The antibody Fv considered here covers a patch of the ribonuclease P protein component from Alicyclobacillaceae made up of a polar N-terminal segment, neighboring strands and their loops, the acidic end of a helix, and a stretch near the C-terminus.

Target sequence: MQSQHRLKDSRDFRRVFRKGKSFASGRLVLYYCDNRVARVRVGFSISRKVGKAVVRNRLKRLLRAIFQRWLDELGDQPLDIVVVCRANAADADFHDLEREVERLLKKAKLLPQEAGDERP

Starting design: VH: QVQLVQSGAEVKKPGASVKVSCKASGYDILFGPVNWMRQAPGQGLEWMGWIAPPRGKITYADKFQGRVTFTLDTSISTAYMELSRLRSDDTAVYYCARLNVIRRRKDNLNIWGQGTLVTVSS VL: DVVMTQSPLSLPVTLGQPASISCRSSQSLQLSEDVSALHWYLQKPGQSPQLLIYEASNRASGVPDRFSGSGSGTDFTLKISRVEAEDVGVYYCMQRLTIYSTFGQGTKLEIK

Folding the sequences together gives this model.
Amino acid sequence: MQSQHRLKDSRDFRRVFRKGKSFASGRLVLYYCDNRVARVRVGFSISRKVGKAVVRNRLKRLLRAIFQRWLDELGDQPLDIVVVCRANAADADFHDLEREVERLLKKAKLLPQEAGDERP
Amino acid sequence: QVQLVQSGAEVKKPGASVKVSCKASGYDILFGPVNWMRQAPGQGLEWMGWIAPPRGKITYADKFQGRVTFTLDTSISTAYMELSRLRSDDTAVYYCARLNVIRRRKDNLNIWGQGTLVTVSS
Amino acid sequence: DVVMTQSPLSLPVTLGQPASISCRSSQSLQLSEDVSALHWYLQKPGQSPQLLIYEASNRASGVPDRFSGSGSGTDFTLKISRVEAEDVGVYYCMQRLTIYSTFGQGTKLEIK
């Protein structure tokens, strides 16, 4: 995932948590709010309670690969997204996370509606 | 085909308002931000602002702040631009566009409407 | 506000010859070391504008390889290696560094 699409600054994470809307799935919570740049940025928050560094880095790598797939659909929206892993995300595979991310993005209306979605 | 189809040409008097529609077909208008531009006769392109789903966040160019309003009707996949207190120098072709950079998708999603001529004359 | 300045504003070119259009910004357009928020559009006579080059150097889908973009920071160039009749129109650079976009004045390319 290209660096211009990564949310890196702790102040931006705090802003998204404070001001953003959220939706939860079984393993994930998705936060989002507006930003002041003409691009979507994605960050991941995985606490030490989810697992040791190996587990957290694996989850980060999986989530980055999943969001890389969605960057074209999210486009140049001026939007910051933070994905929080719940503790039960520790044993999730790629397909579990992919399904949950897609559901959360649709619930948040960040993807096209089904009628228009098939032919972006 | 993915298209943005705009409402027809309009003739207005100074002081009136105009509302231009921009209907998306072949994709959902909520897929990305809708930008508005205008082009006066013989002049260059001027960015007026945008409305960004899903929150409907609006950014107006400073020049138009206070006179322009952007709205979305998501149920009919249509964006609107309303310009009030029209002057003769508001005569222009008005465009809606999706200005997304093309990434890894198979289709080019940088798309402009056909334009709407608004003529303001006394 | 980011000001975009194009040069030249009028560009008569002999068919088959190269053409070059300059665009300067009042601020750096770098999103990263490798990515610039600078795009080029072509508006052919009687048509809506269409994307030509994105992020300074990437050709949009369907754009012939005789078009190339280069530059970084504040200075950018669009080149046409061999001008064809279908290349007639007005070329605009556009920045999207922030949530505010700005077009250059346009460069009218004509066959002389």

All structures and binding effects described, however plausible, are computed predictions rather than measurements. Numbering runs sequentially along each chain, without an antibody numbering scheme. Binder residues are marked heavy-chain or light-chain, and all others belong to the target. Each variant is built on and compared with the incumbent, the best design so far.

Heavy-chain I102R, in CDR-H3, leaves predicted affinity about the same. The isoleucine has no steady partner, and the arginine only grazes Gln4, so the added charge appears to find little use. The starting design remains the incumbent.

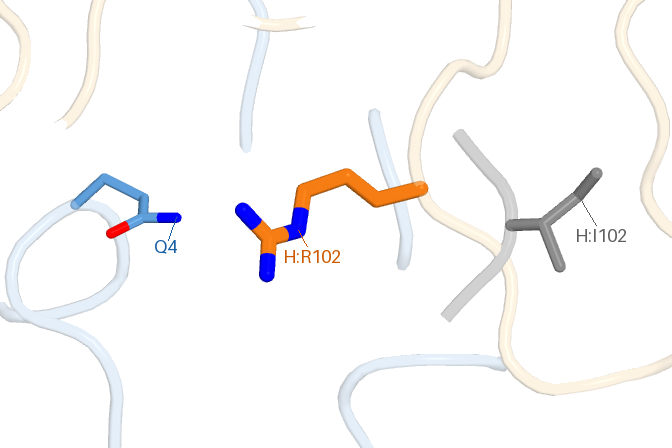
Heavy-chain I102R is shown near target Gln4, with the old side chain gray, the new one orange and the target blue. Only one of the repeated predictions is pictured each time, with dashes for its possible hydrogen bonds; the discussion ignores those that don't recur across predictions.

Pairing heavy-chain R98P in CDR-H3 with light-chain T98Q in CDR-L3 also makes little difference to the calculation. Neither heavy-chain residue engages the target steadily, and both light-chain residues merely brush Arg36, Val37 and Ala38. Elsewhere, heavy-chain Pro54 settles against Gln77 while light-chain Leu97 loses its backbone hydrogen bond to Arg39, changes that may offset each other. The pair is dropped.

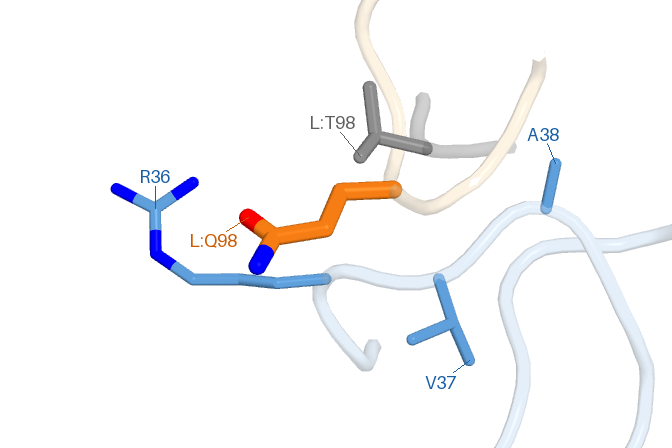
Light-chain T98Q is shown with target Arg36, Val37 and Ala38.

Light-chain V35S, in CDR-L1, comes out ahead in the prediction. Valine rests against Gln4, whereas serine hardly reaches it, so added contact does not explain the gain. A polar side chain may simply suit this polar segment better than a hydrophobic one. This variant becomes the incumbent.

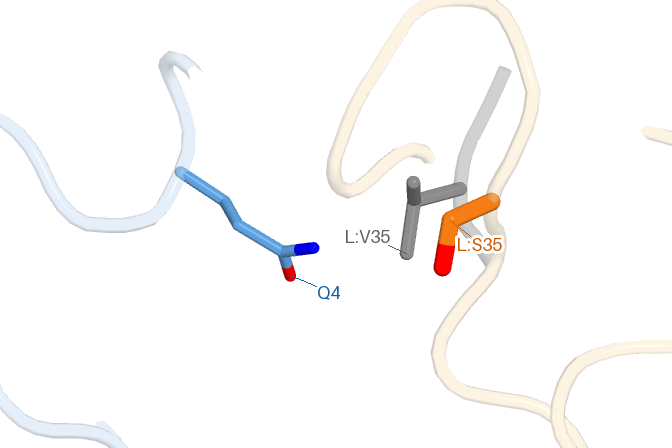
Light-chain V35S is shown beside target Gln4.

Heavy-chain R103Q with light-chain S32D comes out level with the incumbent. The first substitution removes a faint CDR-H3 contact with Gln2, and the second extends a faint CDR-L1 contact with Ser3 to include Gln4. Both positions seem marginal here, and neither substitution is kept.

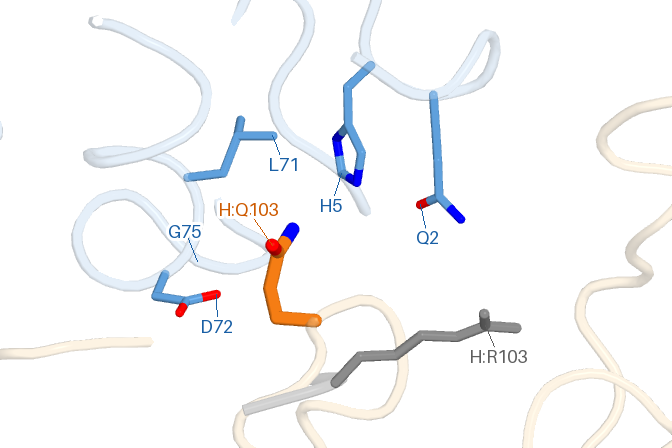
Heavy-chain R103Q is shown with target Gln2, His5, Leu71, Asp72 and Gly75.

Together, heavy-chain L30Y and K57L are predicted to destabilize the complex. In CDR-H1, tyrosine lies against Pro112, which leucine only skimmed. In CDR-H2, replacing lysine trades a salt bridge and packing with Asp34 for contact with Pro78, and heavy-chain Trp50 loses contact with Ala38. The missing charge pair is a plausible cause, although this variant cannot separate the substitutions. Both are discarded.

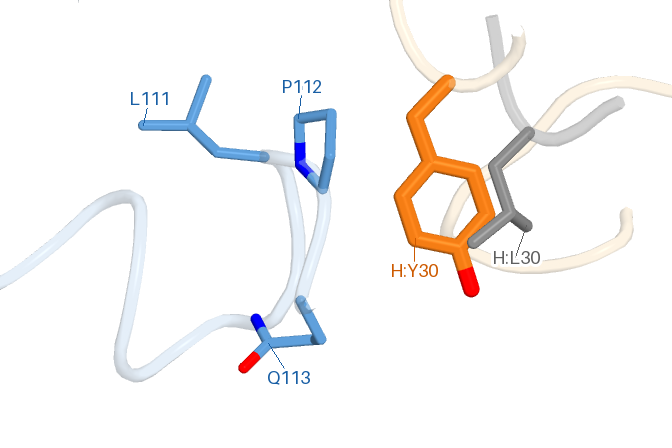
Heavy-chain L30Y is shown with target Leu111, Pro112 and Gln113.

With heavy-chain R55L, in CDR-H2, predicted affinity is higher. Arginine forms a salt bridge with Asp34 and leans on Leu110; leucine instead nestles among Lys21, Tyr32, Cys33, Asp34 and Leu79. The binder shifts, bringing heavy-chain Phe31 against Lys109, Leu110 and Leu111. Nonpolar packing apparently outweighs the losses, which also include the salt bridge from light-chain Arg96 to Asp76 and the packing of heavy-chain Arg104 against Asp72. The leucine is carried forward.

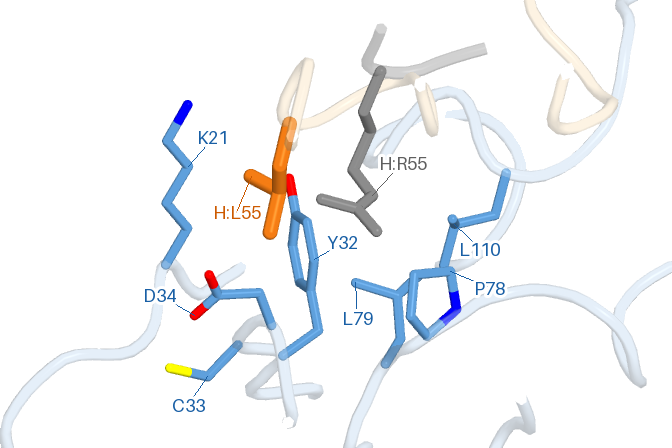
Heavy-chain R55L is shown among target Lys21, Tyr32, Cys33, Asp34, Leu79 and Leu110.

The combination of heavy-chain L30Y and I102R is favored by the calculation. Tyrosine turns a glancing contact with Lys109 into real packing, as a flat ring can against a lysine's methylene groups. Arginine just reaches Asp72, where isoleucine had no partner, and heavy-chain Arg104 lets go of Gln68. I102R alone was neutral earlier, which hints at the tyrosine, but the binder has since shifted and the credit remains uncertain. Both substitutions join the incumbent.

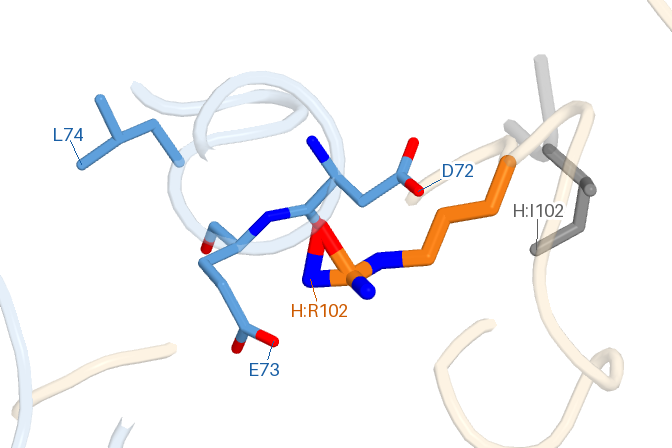
Heavy-chain I102R is shown with target Asp72, Glu73 and Leu74.

Heavy-chain R103I and light-chain S35D are jointly predicted to stabilize the complex. Where serine scarcely met Gln4, aspartate hydrogen-bonds to Gln2 and Gln4, a natural match between a carboxylate and amide donors. The isoleucine lightly touches Asp72, whereas the arginine had no lasting contact. Heavy-chain Arg98 gains a hydrogen bond to the Glu73 backbone, heavy-chain Leu55 exchanges Tyr32 and Cys33 for Pro78, and heavy-chain Tyr30 eases away from Lys109. The new hydrogen bonds may explain the gain, though neither substitution is tested alone. Both are kept.

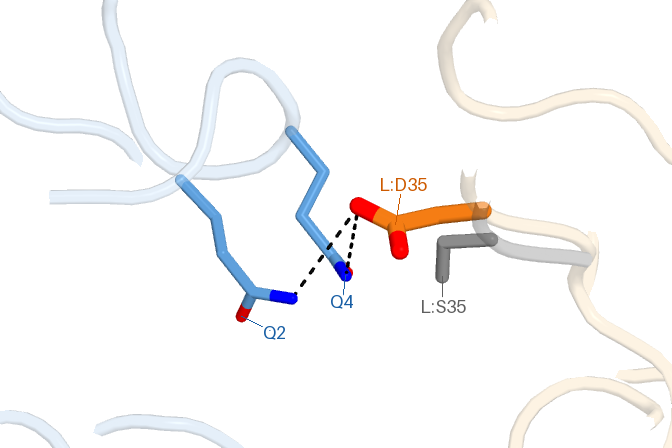
Light-chain S35D is shown with target Gln2 and Gln4.

Heavy-chain W50V with light-chain E55Q comes out far behind in the prediction. The CDR-H2 tryptophan spans Ala38 and Pro78, and the much smaller valine holds neither. In CDR-L2, glutamine preserves the glutamate's hydrogen bond to Gln4. Hydrogen bonds from CDR-H3 to Gln2, Asp72 and Glu73 also disappear. Removal of the large ring is the likelier cause, but the lost negative charge could contribute. The incumbent stands.

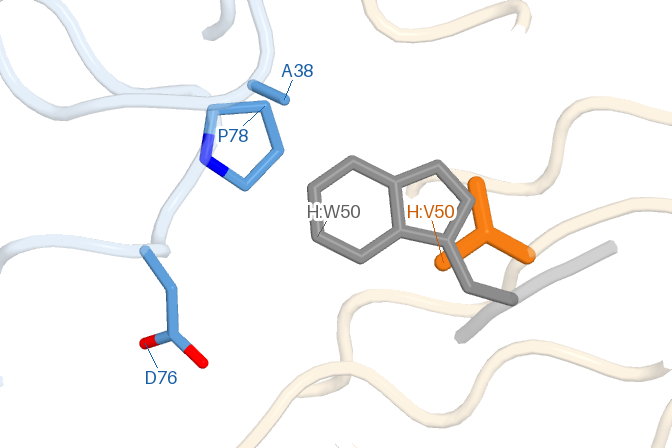
Heavy-chain W50V is shown with target Ala38, Asp76 and Pro78.

Predicted affinity hardly moves with heavy-chain L55V and R104F. Valine retains the leucine's contacts with Pro78 and Leu79 and adds Asp34, suggesting that either aliphatic side chain fits. Phenylalanine stays against Asp72 but gives up the arginine's backbone hydrogen bond and its salt bridges with Asp72 and Glu73. Heavy-chain Arg105 then pairs with Glu73, perhaps compensating. Neither substitution is adopted.

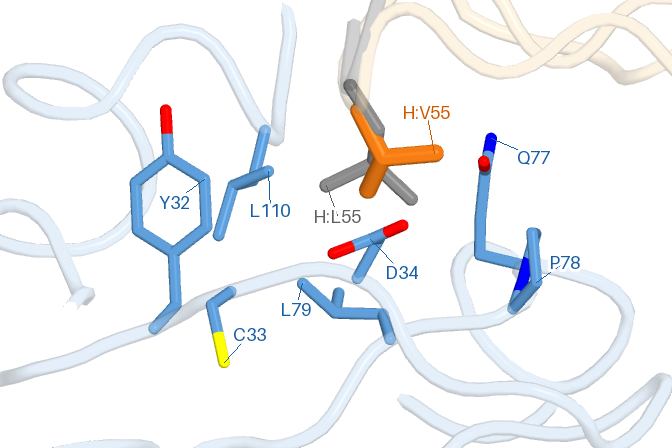
Heavy-chain L55V is shown with target residues including Asp34, Pro78 and Leu79.

Heavy-chain A52Y, in CDR-H2, is neither favored nor disfavored by the calculation. Tyrosine keeps the alanine's contact with Pro78 and adds packing and a hydrogen bond with Gln77. However, heavy-chain Phe31 and Pro54 lose their own interactions with Gln77, amid other rearrangements. The larger residue seems to replace its neighbors' contributions, and alanine stays.

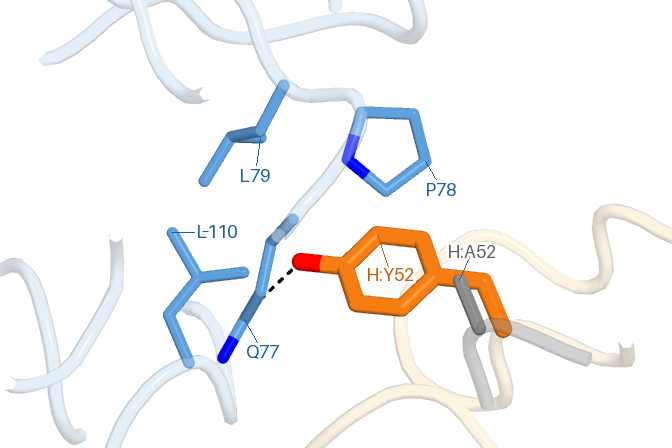
Heavy-chain A52Y is shown with target Gln77, Pro78, Leu79 and Leu110.

For heavy-chain Y30H with light-chain E55D, predicted affinity is lower. Histidine hydrogen-bonds to the backbone of Lys109, a residue the tyrosine only brushes, and the shorter aspartate maintains the bond to Gln4. Heavy-chain Leu55 moves from Pro78 to Tyr32 and Cys33. These contacts do not readily explain the decline, and the pair is rejected.

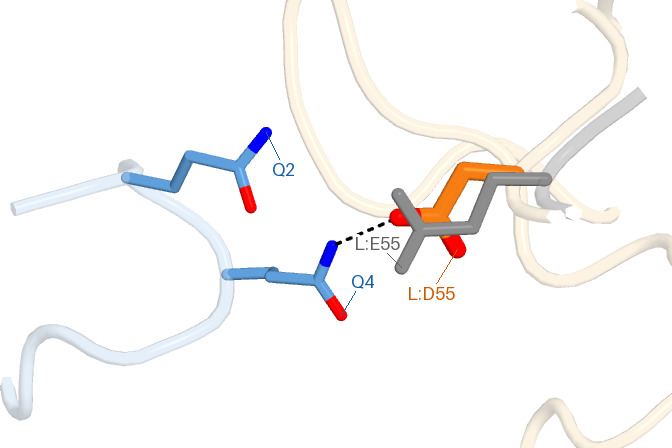
Light-chain E55D is shown with target Gln2 and Gln4.

Heavy-chain N100R, in CDR-H3, roughly ties with the incumbent in the prediction. Asparagine bonds to the Asp72 backbone and lies against Asp76. Arginine does the same, while also bonding to the Leu71 backbone and packing against Asp72 and Gly75. Heavy-chain Arg98 loses its bond to Glu73, which, with the cost of ordering a long side chain, may cancel the benefit. Asparagine is retained.

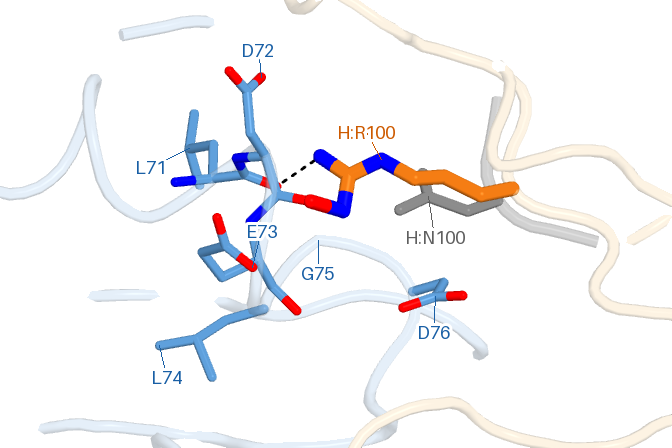
Heavy-chain N100R is shown along target residues Leu71 through Asp76.

Heavy-chain R102L brings no appreciable change in predicted stability. A hydrogen bond to Gln2 gives way to packing against Leu71 and Gly75. Nearby, Asp72 loses its salt bridge with heavy-chain Arg104 but gains contact with heavy-chain Arg105. The exchange appears even, and the incumbent is unchanged.

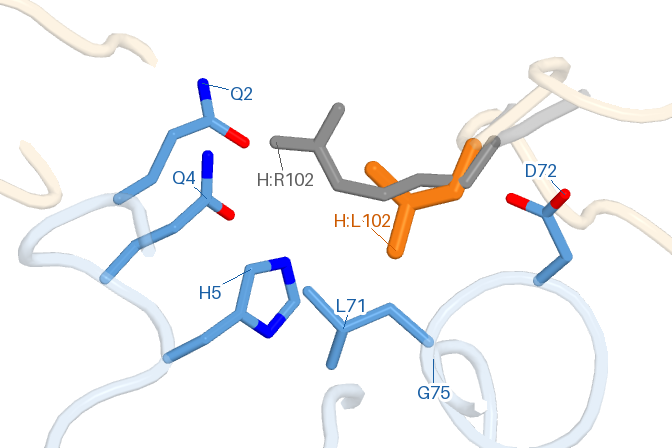
Heavy-chain R102L is shown with target residues including Gln2, Leu71 and Gly75.

Heavy-chain R102V is likewise neutral in the calculation. Valine also exchanges Gln2 for Leu71 and Gly75, while the neighboring CDR-H3 arginines rearrange around Asp72 and Glu73. The position seems tolerant, perhaps because polar and nonpolar partners are both within reach. Arginine remains.

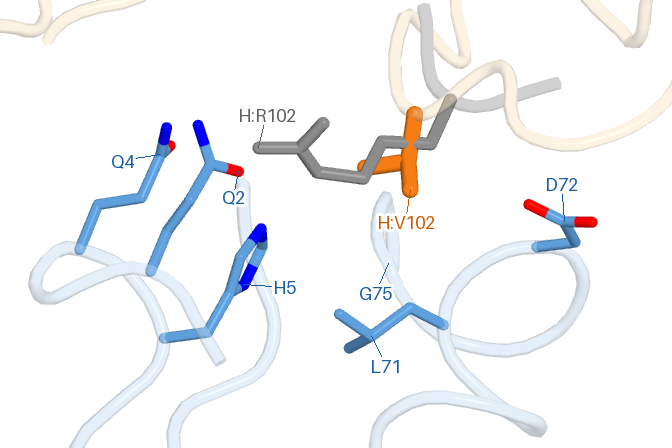
Heavy-chain R102V is shown with target residues including Gln2, Leu71, Asp72 and Gly75.

The calculation strongly disfavors heavy-chain Y30R combined with heavy-chain L99S. Arginine loses the tyrosine's slight contact with Lys109, whose like charge may repel it. In CDR-H3, serine gains a hydrogen bond to Asp76, although the leucine it replaces, with no steady target contact, may have supported the loop from within. The binder repositions, and heavy-chain Phe31 and Pro54 lose interactions with Gln77 as heavy-chain Leu55 leaves Pro78. The damage cannot be assigned to either substitution alone, and neither is kept.

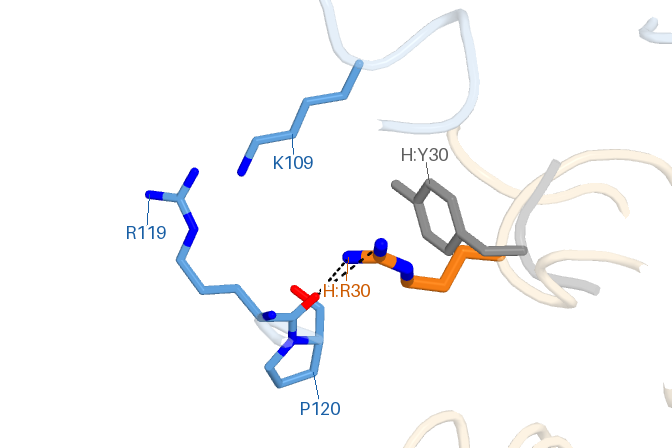
Heavy-chain Y30R is shown with target Lys109, Arg119 and Pro120.

The best design overall therefore carries heavy-chain L30Y, R55L, I102R and R103I, together with light-chain V35D, reached by way of serine. It comes out far ahead of the starting design in the prediction, and its interface is modelled with confidence.

Final design: VH: QVQLVQSGAEVKKPGASVKVSCKASGYDIYFGPVNWMRQAPGQGLEWMGWIAPPLGKITYADKFQGRVTFTLDTSISTAYMELSRLRSDDTAVYYCARLNVRIRRKDNLNIWGQGTLVTVSS VL: DVVMTQSPLSLPVTLGQPASISCRSSQSLQLSEDDSALHWYLQKPGQSPQLLIYEASNRASGVPDRFSGSGSGTDFTLKISRVEAEDVGVYYCMQRLTIYSTFGQGTKLEIK

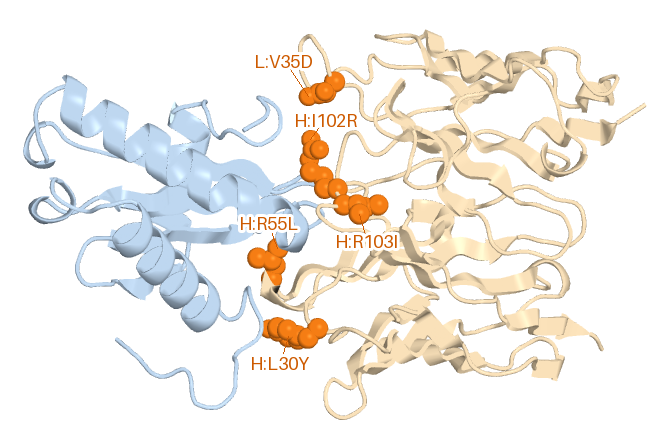
The whole final complex is shown with the target pale blue, the binder pale orange and the side chains that differ from the start as orange spheres.

Against this target, the predictions favor nonpolar packing around Pro78, flanked by polar and charged contacts. That packing comes from a large aromatic ring at heavy-chain position 50, spanning Ala38 and Pro78, and an aliphatic residue in place of arginine at heavy-chain position 55, against Pro78 and Leu79. Heavy-chain Phe31 covers Leu110 through Pro112. Tyrosine appears suitable at heavy-chain position 30, though the evidence comes only from paired substitutions.

Around this center, the favored design meets Asp34 with heavy-chain Lys57, and Asp72, Glu73 and Asp76 with heavy-chain Arg98, Asn100 and Arg104. The N-terminal glutamines are matched by hydrogen-bond acceptors, light-chain Asp35 and Glu55, while the CDR-L3 backbone holds Arg36 and Arg39. The calculation gives no clear reward for extra bulk at heavy-chain positions 52 and 100, and tolerates several residues at heavy-chain position 102. With the caution due to paired substitutions, it argues against shrinking heavy-chain Trp50, removing the charge of heavy-chain Lys57, replacing heavy-chain Tyr30 or Leu99, or altering light-chain Glu55.